# Reshaping a nanobody interface on the flagellar protein FliT

Target, FliT from Herbaspirillum: MNGDDVIAIYESISKLTDEMLAAARAADWELLATLESQCGKHIANLKNCEDNVSLTDAHRNRKVDIIKKILEDDRDIRNLTEPGLRKLSALIQSNQTEQKLLNTYGMGG

Starting nanobody: QLQLVESGGGLVQAGGSMRLSCAASRNIRSYTMGWHRQAPGKQRELVAKIGDFSINYADSVKGRFTISRDNTKNTVYLQMNSLKVEDTAVYYCAASETLFFFDYWGQGTQVTVSS

Backbone model:
Amino acid sequence: MNGDDVIAIYESISKLTDEMLAAARAADWELLATLESQCGKHIANLKNCEDNVSLTDAHRNRKVDIIKKILEDDRDIRNLTEPGLRKLSALIQSNQTEQKLLNTYGMGG
Amino acid sequence: QLQLVESGGGLVQAGGSMRLSCAASRNIRSYTMGWHRQAPGKQRELVAKIGDFSINYADSVKGRFTISRDNTKNTVYLQMNSLKVEDTAVYYCAASETLFFFDYWGQGTQVTVSS
């Protein structure tokens, strides 16, 4: 494994976290979990191998940029998946159901 | 600061079962929780993790180990069945504010599986 291989793994992780964020925004929780599992396998592989690889300054700068992107996605995904946000989303859906029933039966209100 | 304390380790015969517990000093709902292990002479490896939307296992323990959490007790569990000598390690409870990068660690509990 060389420096280009290390950077390619980081790029794969970043692509997966972008896809995870898109899945979270679409409330596709099954896809999100699948992507998380795939991402975790890349991270485990990287930890097993990265310490044996010398990086150029260019590779190090690229790695830092990629890690920043991964952490931004992580924060945004977690904000979308927090229990409080999911509880609020469920409450909003319940209010929409209540409003539909009120409109249907003319209860107004 | 989040503090983690493992318990439940010890000696067990191969084929046996053991349950590890991890008590957290505060609410763990917002954390990804995990178990890692380190065998003598080896690097620490992720065994299992549990987050808001998924549970993940190392391939070597799938079907034998189960991670679970009780947020009302701020406790995480690792049920270990069909134990093998290769499972002998110090087991660490860990927590992360991110999905993948663990920042908080317990002091570890020894699990020894005898043949």
């Amino acid at each position: 494994m060389n420096g280009d291989d290390v950077i390619a793994i980081y790029e794969s992780i970043s692509k997966l976290t972008d896809e995870m964020l898109a899945a979270a925004r679409a409330a596709d929780w099954e896809l999100l979990a699948t992507l998380e599992s795939q991402c975790g396998k890349h991270i485990a592989n990287l930890k097993n191998c990265e310490d044996n690889v010398s990086l150029t300054d260019a590779h190090r700068n690229r790695k830092v940029d990629i890690i920043k992107k991964i952490l931004e996605d992580d924060r945004d995904i977690r904000n979308l998946t927090e229990p409080g946000l999911r509880k609020l989303s469920a409450l909003i859906q319940s209010n929409q159901t209540e409003q539909k029933l009120l409109n249907t039966y003319g209860m107004g209100g | 600061q989040l503090q983690l304390v493992e318990s439940g380790g010890g000696l067990v015969q191969a084929g046996g079962s053991m349950r590890l517990s991890c008590a957290a000093s505060r609410n763990i709902r917002s954390y990804t929780m995990g178990w890692h292990r380190q065998a003598p002479g080896k690097q620490r490896e992720l065994v299992a993790k549990i987050g808001d939307f998924s549970i993940n296992y190392a391939d070597s323990v799938k079907g034998r180990f189960t991670i679970s959490r009780d947020n009302t007790k701020n406790t995480v569990y690792l049920q270990m069945n069909s134990l093998k000598v290769e499972d002998t390690a110090v087991y660490y409870c860990a927590a992360s504010e991110t999905l993948f990068f663990f920042d908080y660690w317990g002091q570890g509990t020894q699990v020894t599986v005898s043949s």

The nanobody sat against a helical surface of FliT, held mainly by two loops. In CDR2, F53 lay against target L32, A33, E36 and T81, while K49 and S54 made polar contacts with target E36. In CDR3, L99 rested on target D74, I77 and R78, and F100 covered a patch around target M20 and I43.

Residues are numbered sequentially along each chain, with no antibody scheme. All structures and binding effects described here were computed, and none was measured. Each mutant was built on the best design so far, called the template, and compared with it.

## 1. E97I/F100L

Introduced into the starting nanobody, E97I/F100L produced a predicted loss in binding. I97 kept the backbone hydrogen bond to target R78 and added packing on target A90, Q93, S94 and T97. L100 still reached target C39 and I43 but lost M20, E36 and G40. The missing ring may have outweighed the new contacts, although the two mutations were not separated.

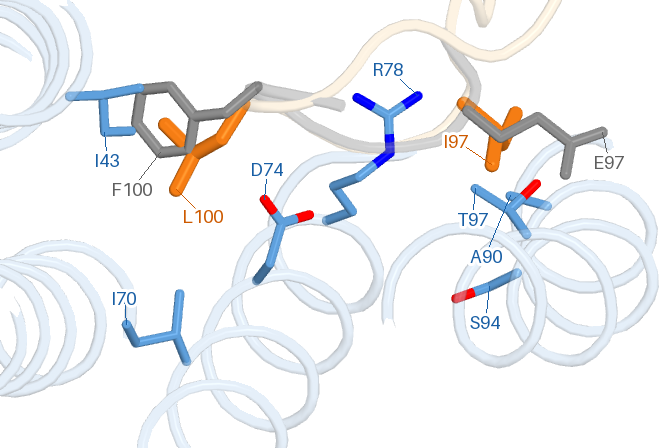
E97I/F100L near target I43, R78, A90 and S94, with the old binder laid onto the new pose, old side chains gray, new ones orange and target residues blue. Each close-up shows one of several predicted models, with close polar atoms joined by dashes; only those that persist from model to model count as bonds in the text.

## 2. K49N/S54H

Predicted binding after K49N/S54H was sharply reduced. Both original residues had engaged target E36, K49 through a salt bridge and S54 through a hydrogen bond. The mutant could not be placed reliably, but removing a positive charge and replacing a small hydroxyl with a ring plausibly left that carboxylate poorly partnered.

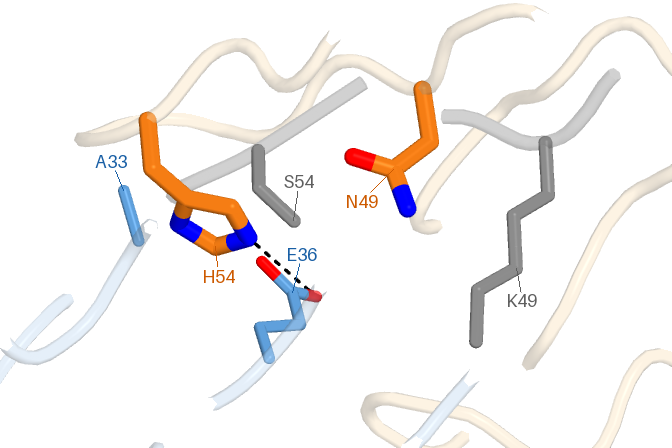
K49N/S54H with target A33 and E36.

## 3. F53L

Once F53L was in the sequence, computed affinity was far lower, and no dependable binding mode emerged. This single mutation isolated the ring that had lain against target L32, A33, E36 and T81. Leucine is also hydrophobic, so the site probably needed the size or flat face of phenylalanine.

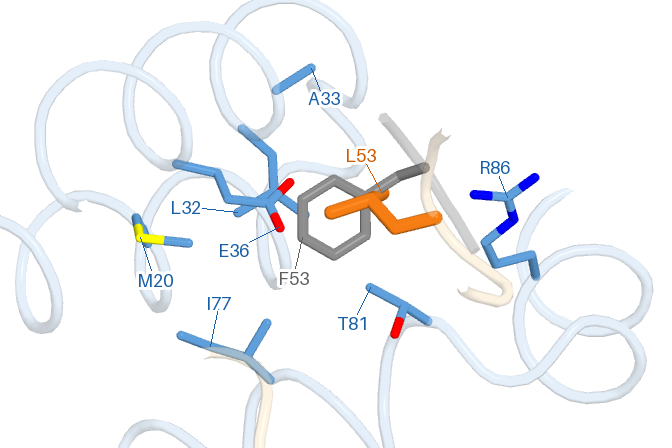
F53L among target L32, A33, E36 and T81.

## 4. F53M/S54I

There was reason to expect much weaker binding with F53M/S54I. Methionine put a flexible chain in place of the rigid ring, and isoleucine removed the hydroxyl that had bonded to target E36. Either could have been costly, and the modelled complex was too uncertain to tell them apart.

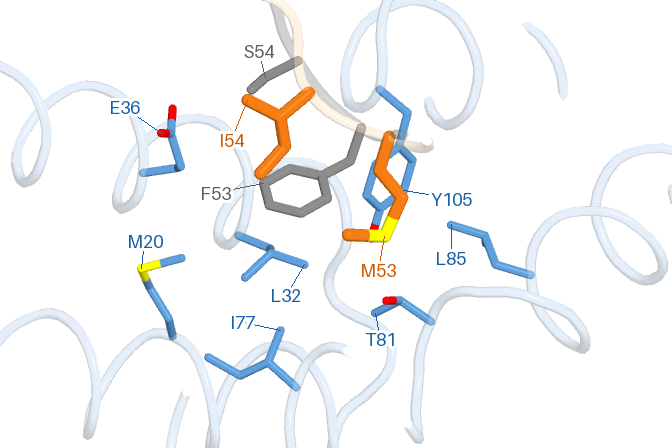
F53M/S54I near target M20, L32, E36 and T81.

## 5. K49N/L99G

For the K49N/L99G mutant, predicted affinity declined steeply, with no clear docking position. Asparagine could not form the salt bridge to target E36, and glycine removed the side chain that had covered target D74, I77 and R78. Glycine may also have loosened CDR3 just where its backbone bonded to target D74.

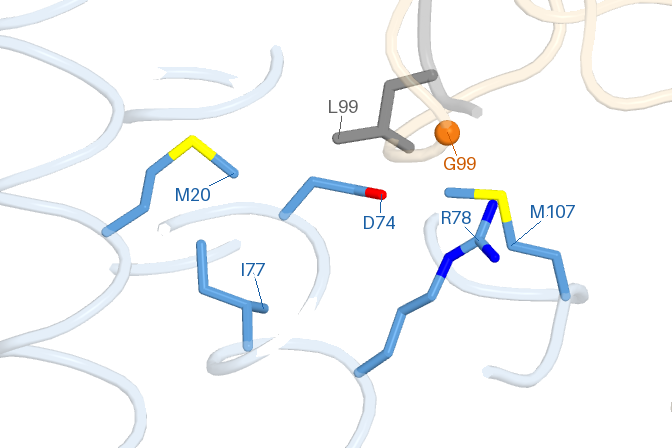
L99G beside target D74, I77 and R78.

## 6. K49R/F101L

In the presence of K49R/F101L, modelled binding appeared diminished. Both mutations were conservative: arginine retained the charge that had paired with target E36, and leucine stayed hydrophobic where F101 had met target L71. Side-chain shape may have mattered, but the mutant's placement was too doubtful to show how.

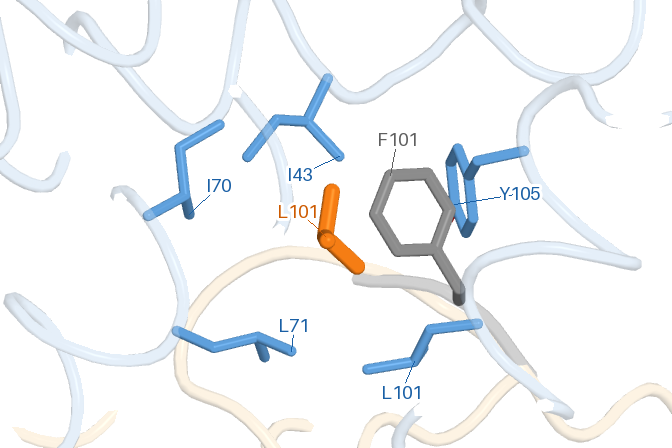
Binder mutation F101L near target I70, L71 and Y105.

## 7. F100L/F101V

Putting F100L/F101V into the template produced a loss in computed binding. Two adjacent rings became smaller aliphatic groups, one at the patch around target M20 and I43, the other at target L71. No trustworthy complex resulted. Both mutants carrying F100L had now fallen behind, consistent with a need for bulk there, though each carried a second mutation.

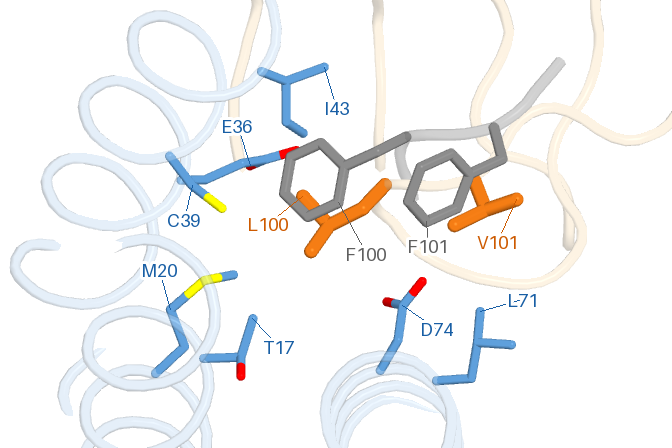
F100L/F101V with target M20, C39, I43 and L71.

## 8. D52F

After D52F, predicted binding improved, and this mutant became the template. D52 had touched target P83 and made a backbone hydrogen bond to target R86. The nanobody now shifted so that F52, F53 and S54 all made backbone hydrogen bonds with target E36, and F53 reached target I77.

Target E36 meanwhile lost its salt bridge to binder K49 and its contact with binder F100. One reading is that removing the aspartate's negative charge let the CDR2 backbone close around the glutamate, more than repaying those losses.

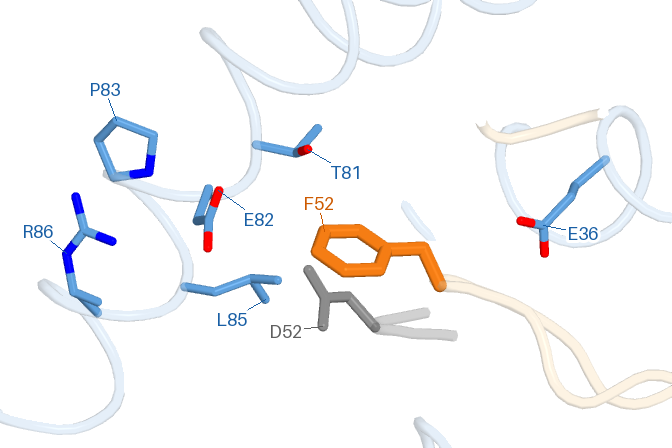
D52F with target E36, P83 and R86.

## 9. T32S/N56D

With T32S/N56D in the sequence, computed affinity was higher, and both mutations were carried forward. Binder position 32 had no persistent target contact before or after, while D56 packed against and hydrogen-bonded to target S37 just as N56 had.

The nanobody shifted again, however, bringing F53 against target M20 and W29 and giving S54 a hydrogen bond to target S37. A carboxylate is a good acceptor for a serine hydroxyl and may have helped seat the loop, but an indirect effect of T32S was equally possible.

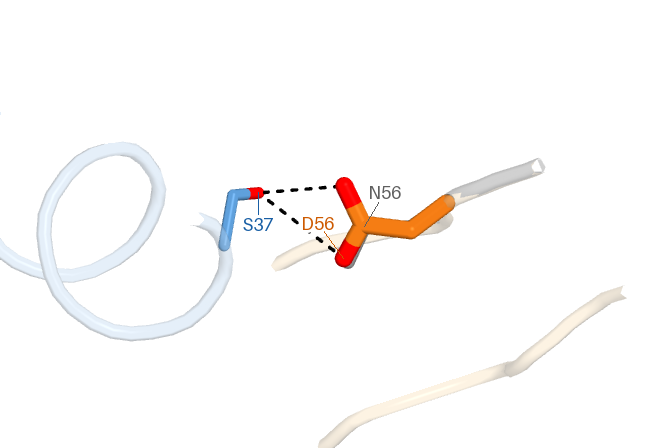
N56D beside target S37, with the old binder superposed on the new pose.

## 10. F52S

F52S was expected to make binding neither appreciably stronger nor weaker, so the template kept F52. Serine gave up packing on target R78 but preserved the backbone hydrogen bond to target E36. As the pose moved, binder F53 lost target W29, and binder F100 lost target I70 and D74, at no evident cost. Since the ring at 52 was dispensable, the earlier gain from D52F probably came from removing aspartate.

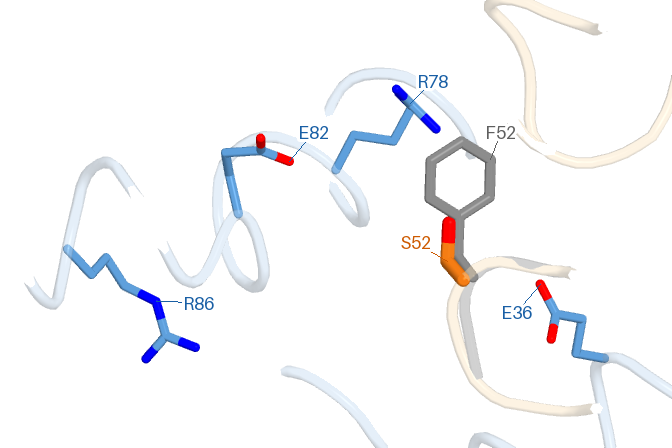
F52S near target E36, R78 and E82.

## 11. S30G/E97D

For S30G/E97D, predicted affinity held about steady, and neither mutation was kept. S30 had no lasting contact, and G30 only grazed target E82. E97 had brushed target R78, Q93 and T97, whereas the shorter D97 brushed only R78. There was apparently little to lose at either position.

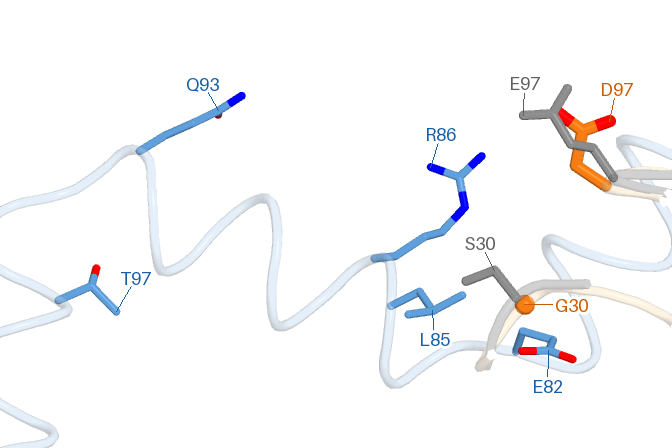
S30G/E97D near target E82, Q93 and T97.

## 12. S96G/T98S

With S96G/T98S present, modelled binding appeared enhanced, and the pair joined the template. The contacts did not explain the gain. Binder position 96 made no consistent contact in either form, and S98 only skimmed target D74 and R78, where T98 had packed against D74. The pose shifted, and binder F101 lost target I70. Smaller residues may have let CDR3 settle with less strain, but that is conjecture.

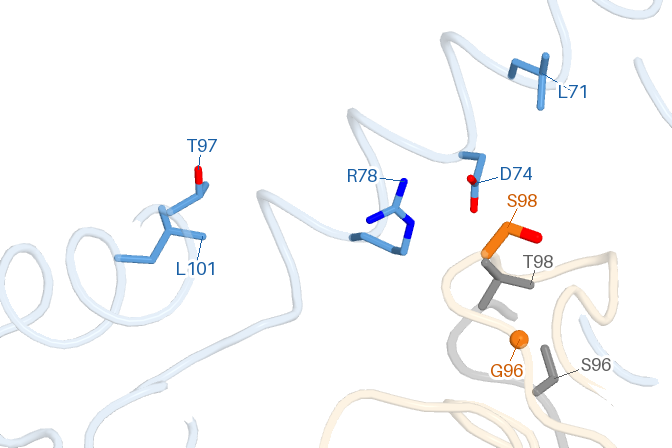
S96G/T98S with target L71, D74 and R78.

## 13. E97R/L99M

Added to the template, E97R/L99M produced a predicted gain in binding and was carried forward. R97 retained the backbone hydrogen bond to target R78, with no new salt bridge. M99 kept its packing and backbone bond at target D74 but exchanged target I77 and R78 for M20. Binder F100 in turn left target M20 and gained I13, while binder S98 formed a hydrogen bond to target D74.

The longer, unbranched methionine may have let CDR3 fill this hydrophobic surface better, though the charge reversal at 97 could also have contributed.

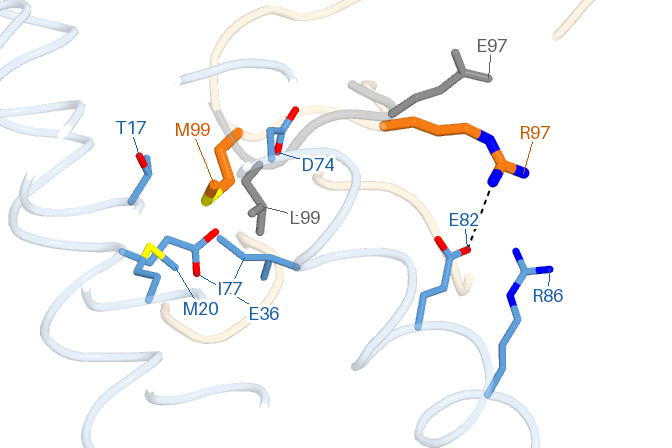
E97R/L99M near target M20, D74, I77 and E82.

## 14. S54P/F100T

Computed binding after S54P/F100T was greatly reduced, and the nanobody found no convincing position. S54 had touched target A33 and hydrogen-bonded to E36 and S37, whereas proline has neither a hydroxyl nor a backbone NH. Threonine was probably too small and polar to replace a ring spanning target I13, T17, I43, I70 and D74. Both loops were thus altered at once.

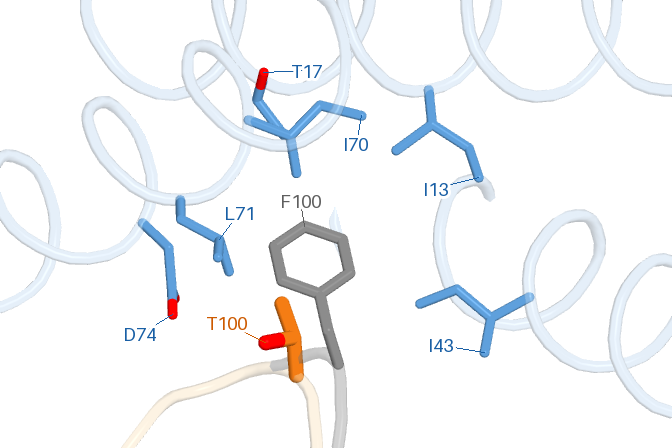
F100T among target I13, T17, I43 and I70, with the mutant laid onto the earlier design's pose.

## 15. F53K/S54Y

Once F53K/S54Y was introduced, predicted affinity was much lower. F53 had contacted target M20, W29, L32, A33, E36, I77 and T81, but lysine packed only on A33. Y54 lay against target E36 and G40 and bonded to the G40 backbone, giving up serine's side-chain bonds to E36 and S37.

In the shifted pose, binder D56 lost target S37 and binder R97 lost its bond to target R78. Both mutated positions kept their backbone bonds to target E36, which suggests that those bonds were insufficient without well-fitting side chains.

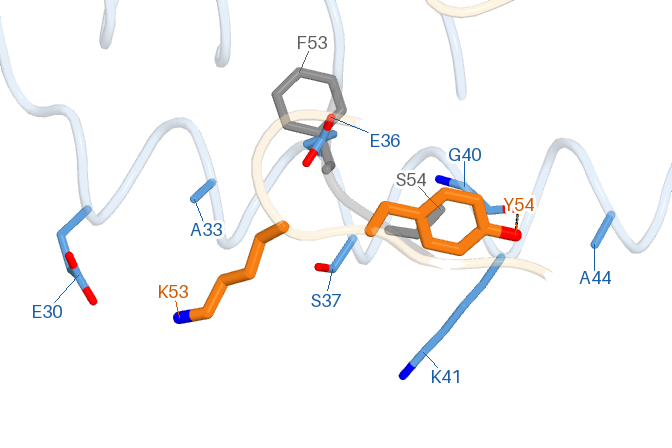
F53K/S54Y near target A33, E36, S37 and G40, with the old binder overlaid on the new pose.

## 16. S30W/R97W

S30W/R97W was expected to make binding far weaker. S30 had by now come to rest on target E82, and W30 extended this to target L85 and R86. W97 kept the backbone bond to target R78 and spread over R78, R86, S89, A90 and Q93.

The pose moved, however, and binder S98 lost its bond to target D74 while binder F100 lost target I13. The bulky rings may have gained surface at the rim by disturbing the fit at the centre.

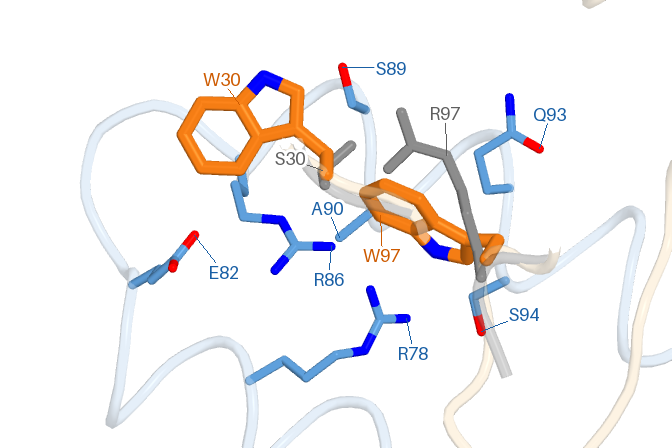
S30W/R97W against target R78, E82, R86 and Q93, with the old binder laid onto the new pose.

## 17. F53N/D56Q

For F53N/D56Q, computed affinity declined severely, leaving no reliable complex to inspect. Asparagine offered a small polar amide to the largely hydrophobic pocket that F53 had filled, and glutamine lengthened and neutralized the partner of target S37. Given the F53L result, loss of the ring was the likelier cause, though it was not isolated here.

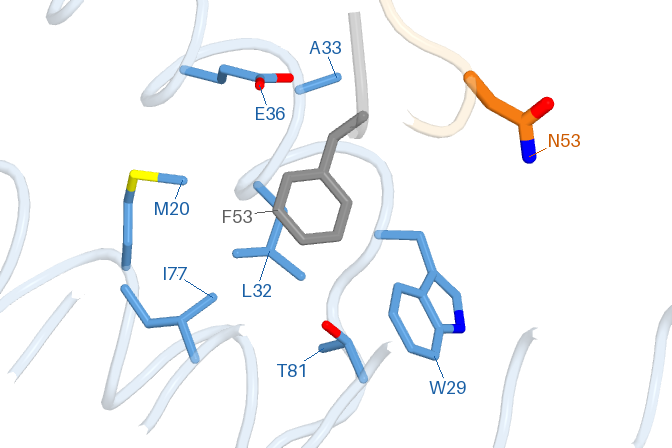
F53N among target M20, W29, L32 and I77, with the mutant superposed on the earlier design's pose.

## What FliT wants from a binder

The best design was mutant 13, carrying T32S/D52F/N56D/S96G/E97R/T98S/L99M. It was predicted to bind far better than the starting nanobody, with a confidently modelled interface.

Final sequence: QLQLVESGGGLVQAGGSMRLSCAASRNIRSYSMGWHRQAPGKQRELVAKIGFFSIDYADSVKGRFTISRDNTKNTVYLQMNSLKVEDTAVYYCAAGRSMFFFDYWGQGTQVTVSS

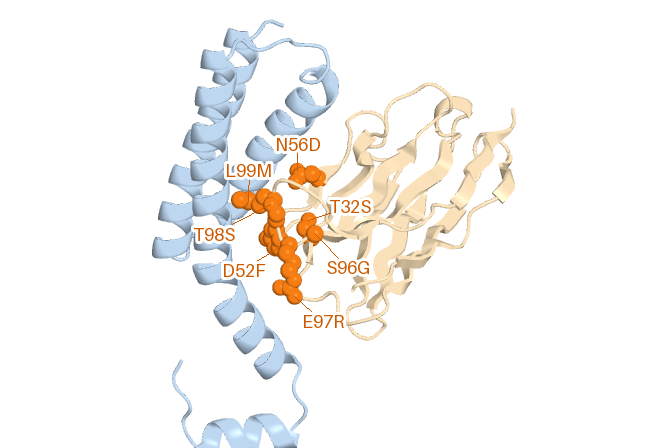
The whole final complex, with FliT pale blue, the nanobody pale orange and side chains that differ from the start as orange spheres.

The predictions favored two aromatic anchors: F53 in the pocket lined by target M20, W29, L32 and I77, and F100 against target I13, T17, I43 and I70. The case for F53 was firmer, since F100 was only ever changed alongside another residue. A flexible hydrophobic residue at binder position 99 suited the space between target M20 and D74.

Around these anchors, they favored compact polar side chains, with S54 bonding to target E36 and S37, D56 to target S37, and S98 to target D74. Binder positions 52 and 97 worked mainly through backbone bonds to target E36 and R78, respectively, and uncharged phenylalanine or serine served about equally at 52.

They argued against aspartate at 52, against shrinking either anchor or making it polar, and, from paired mutations only, against replacing S54, putting glycine at 99 or loading positions 30 and 97 with tryptophan. Extra contact at the rim brought no predicted benefit when central contacts were lost with it.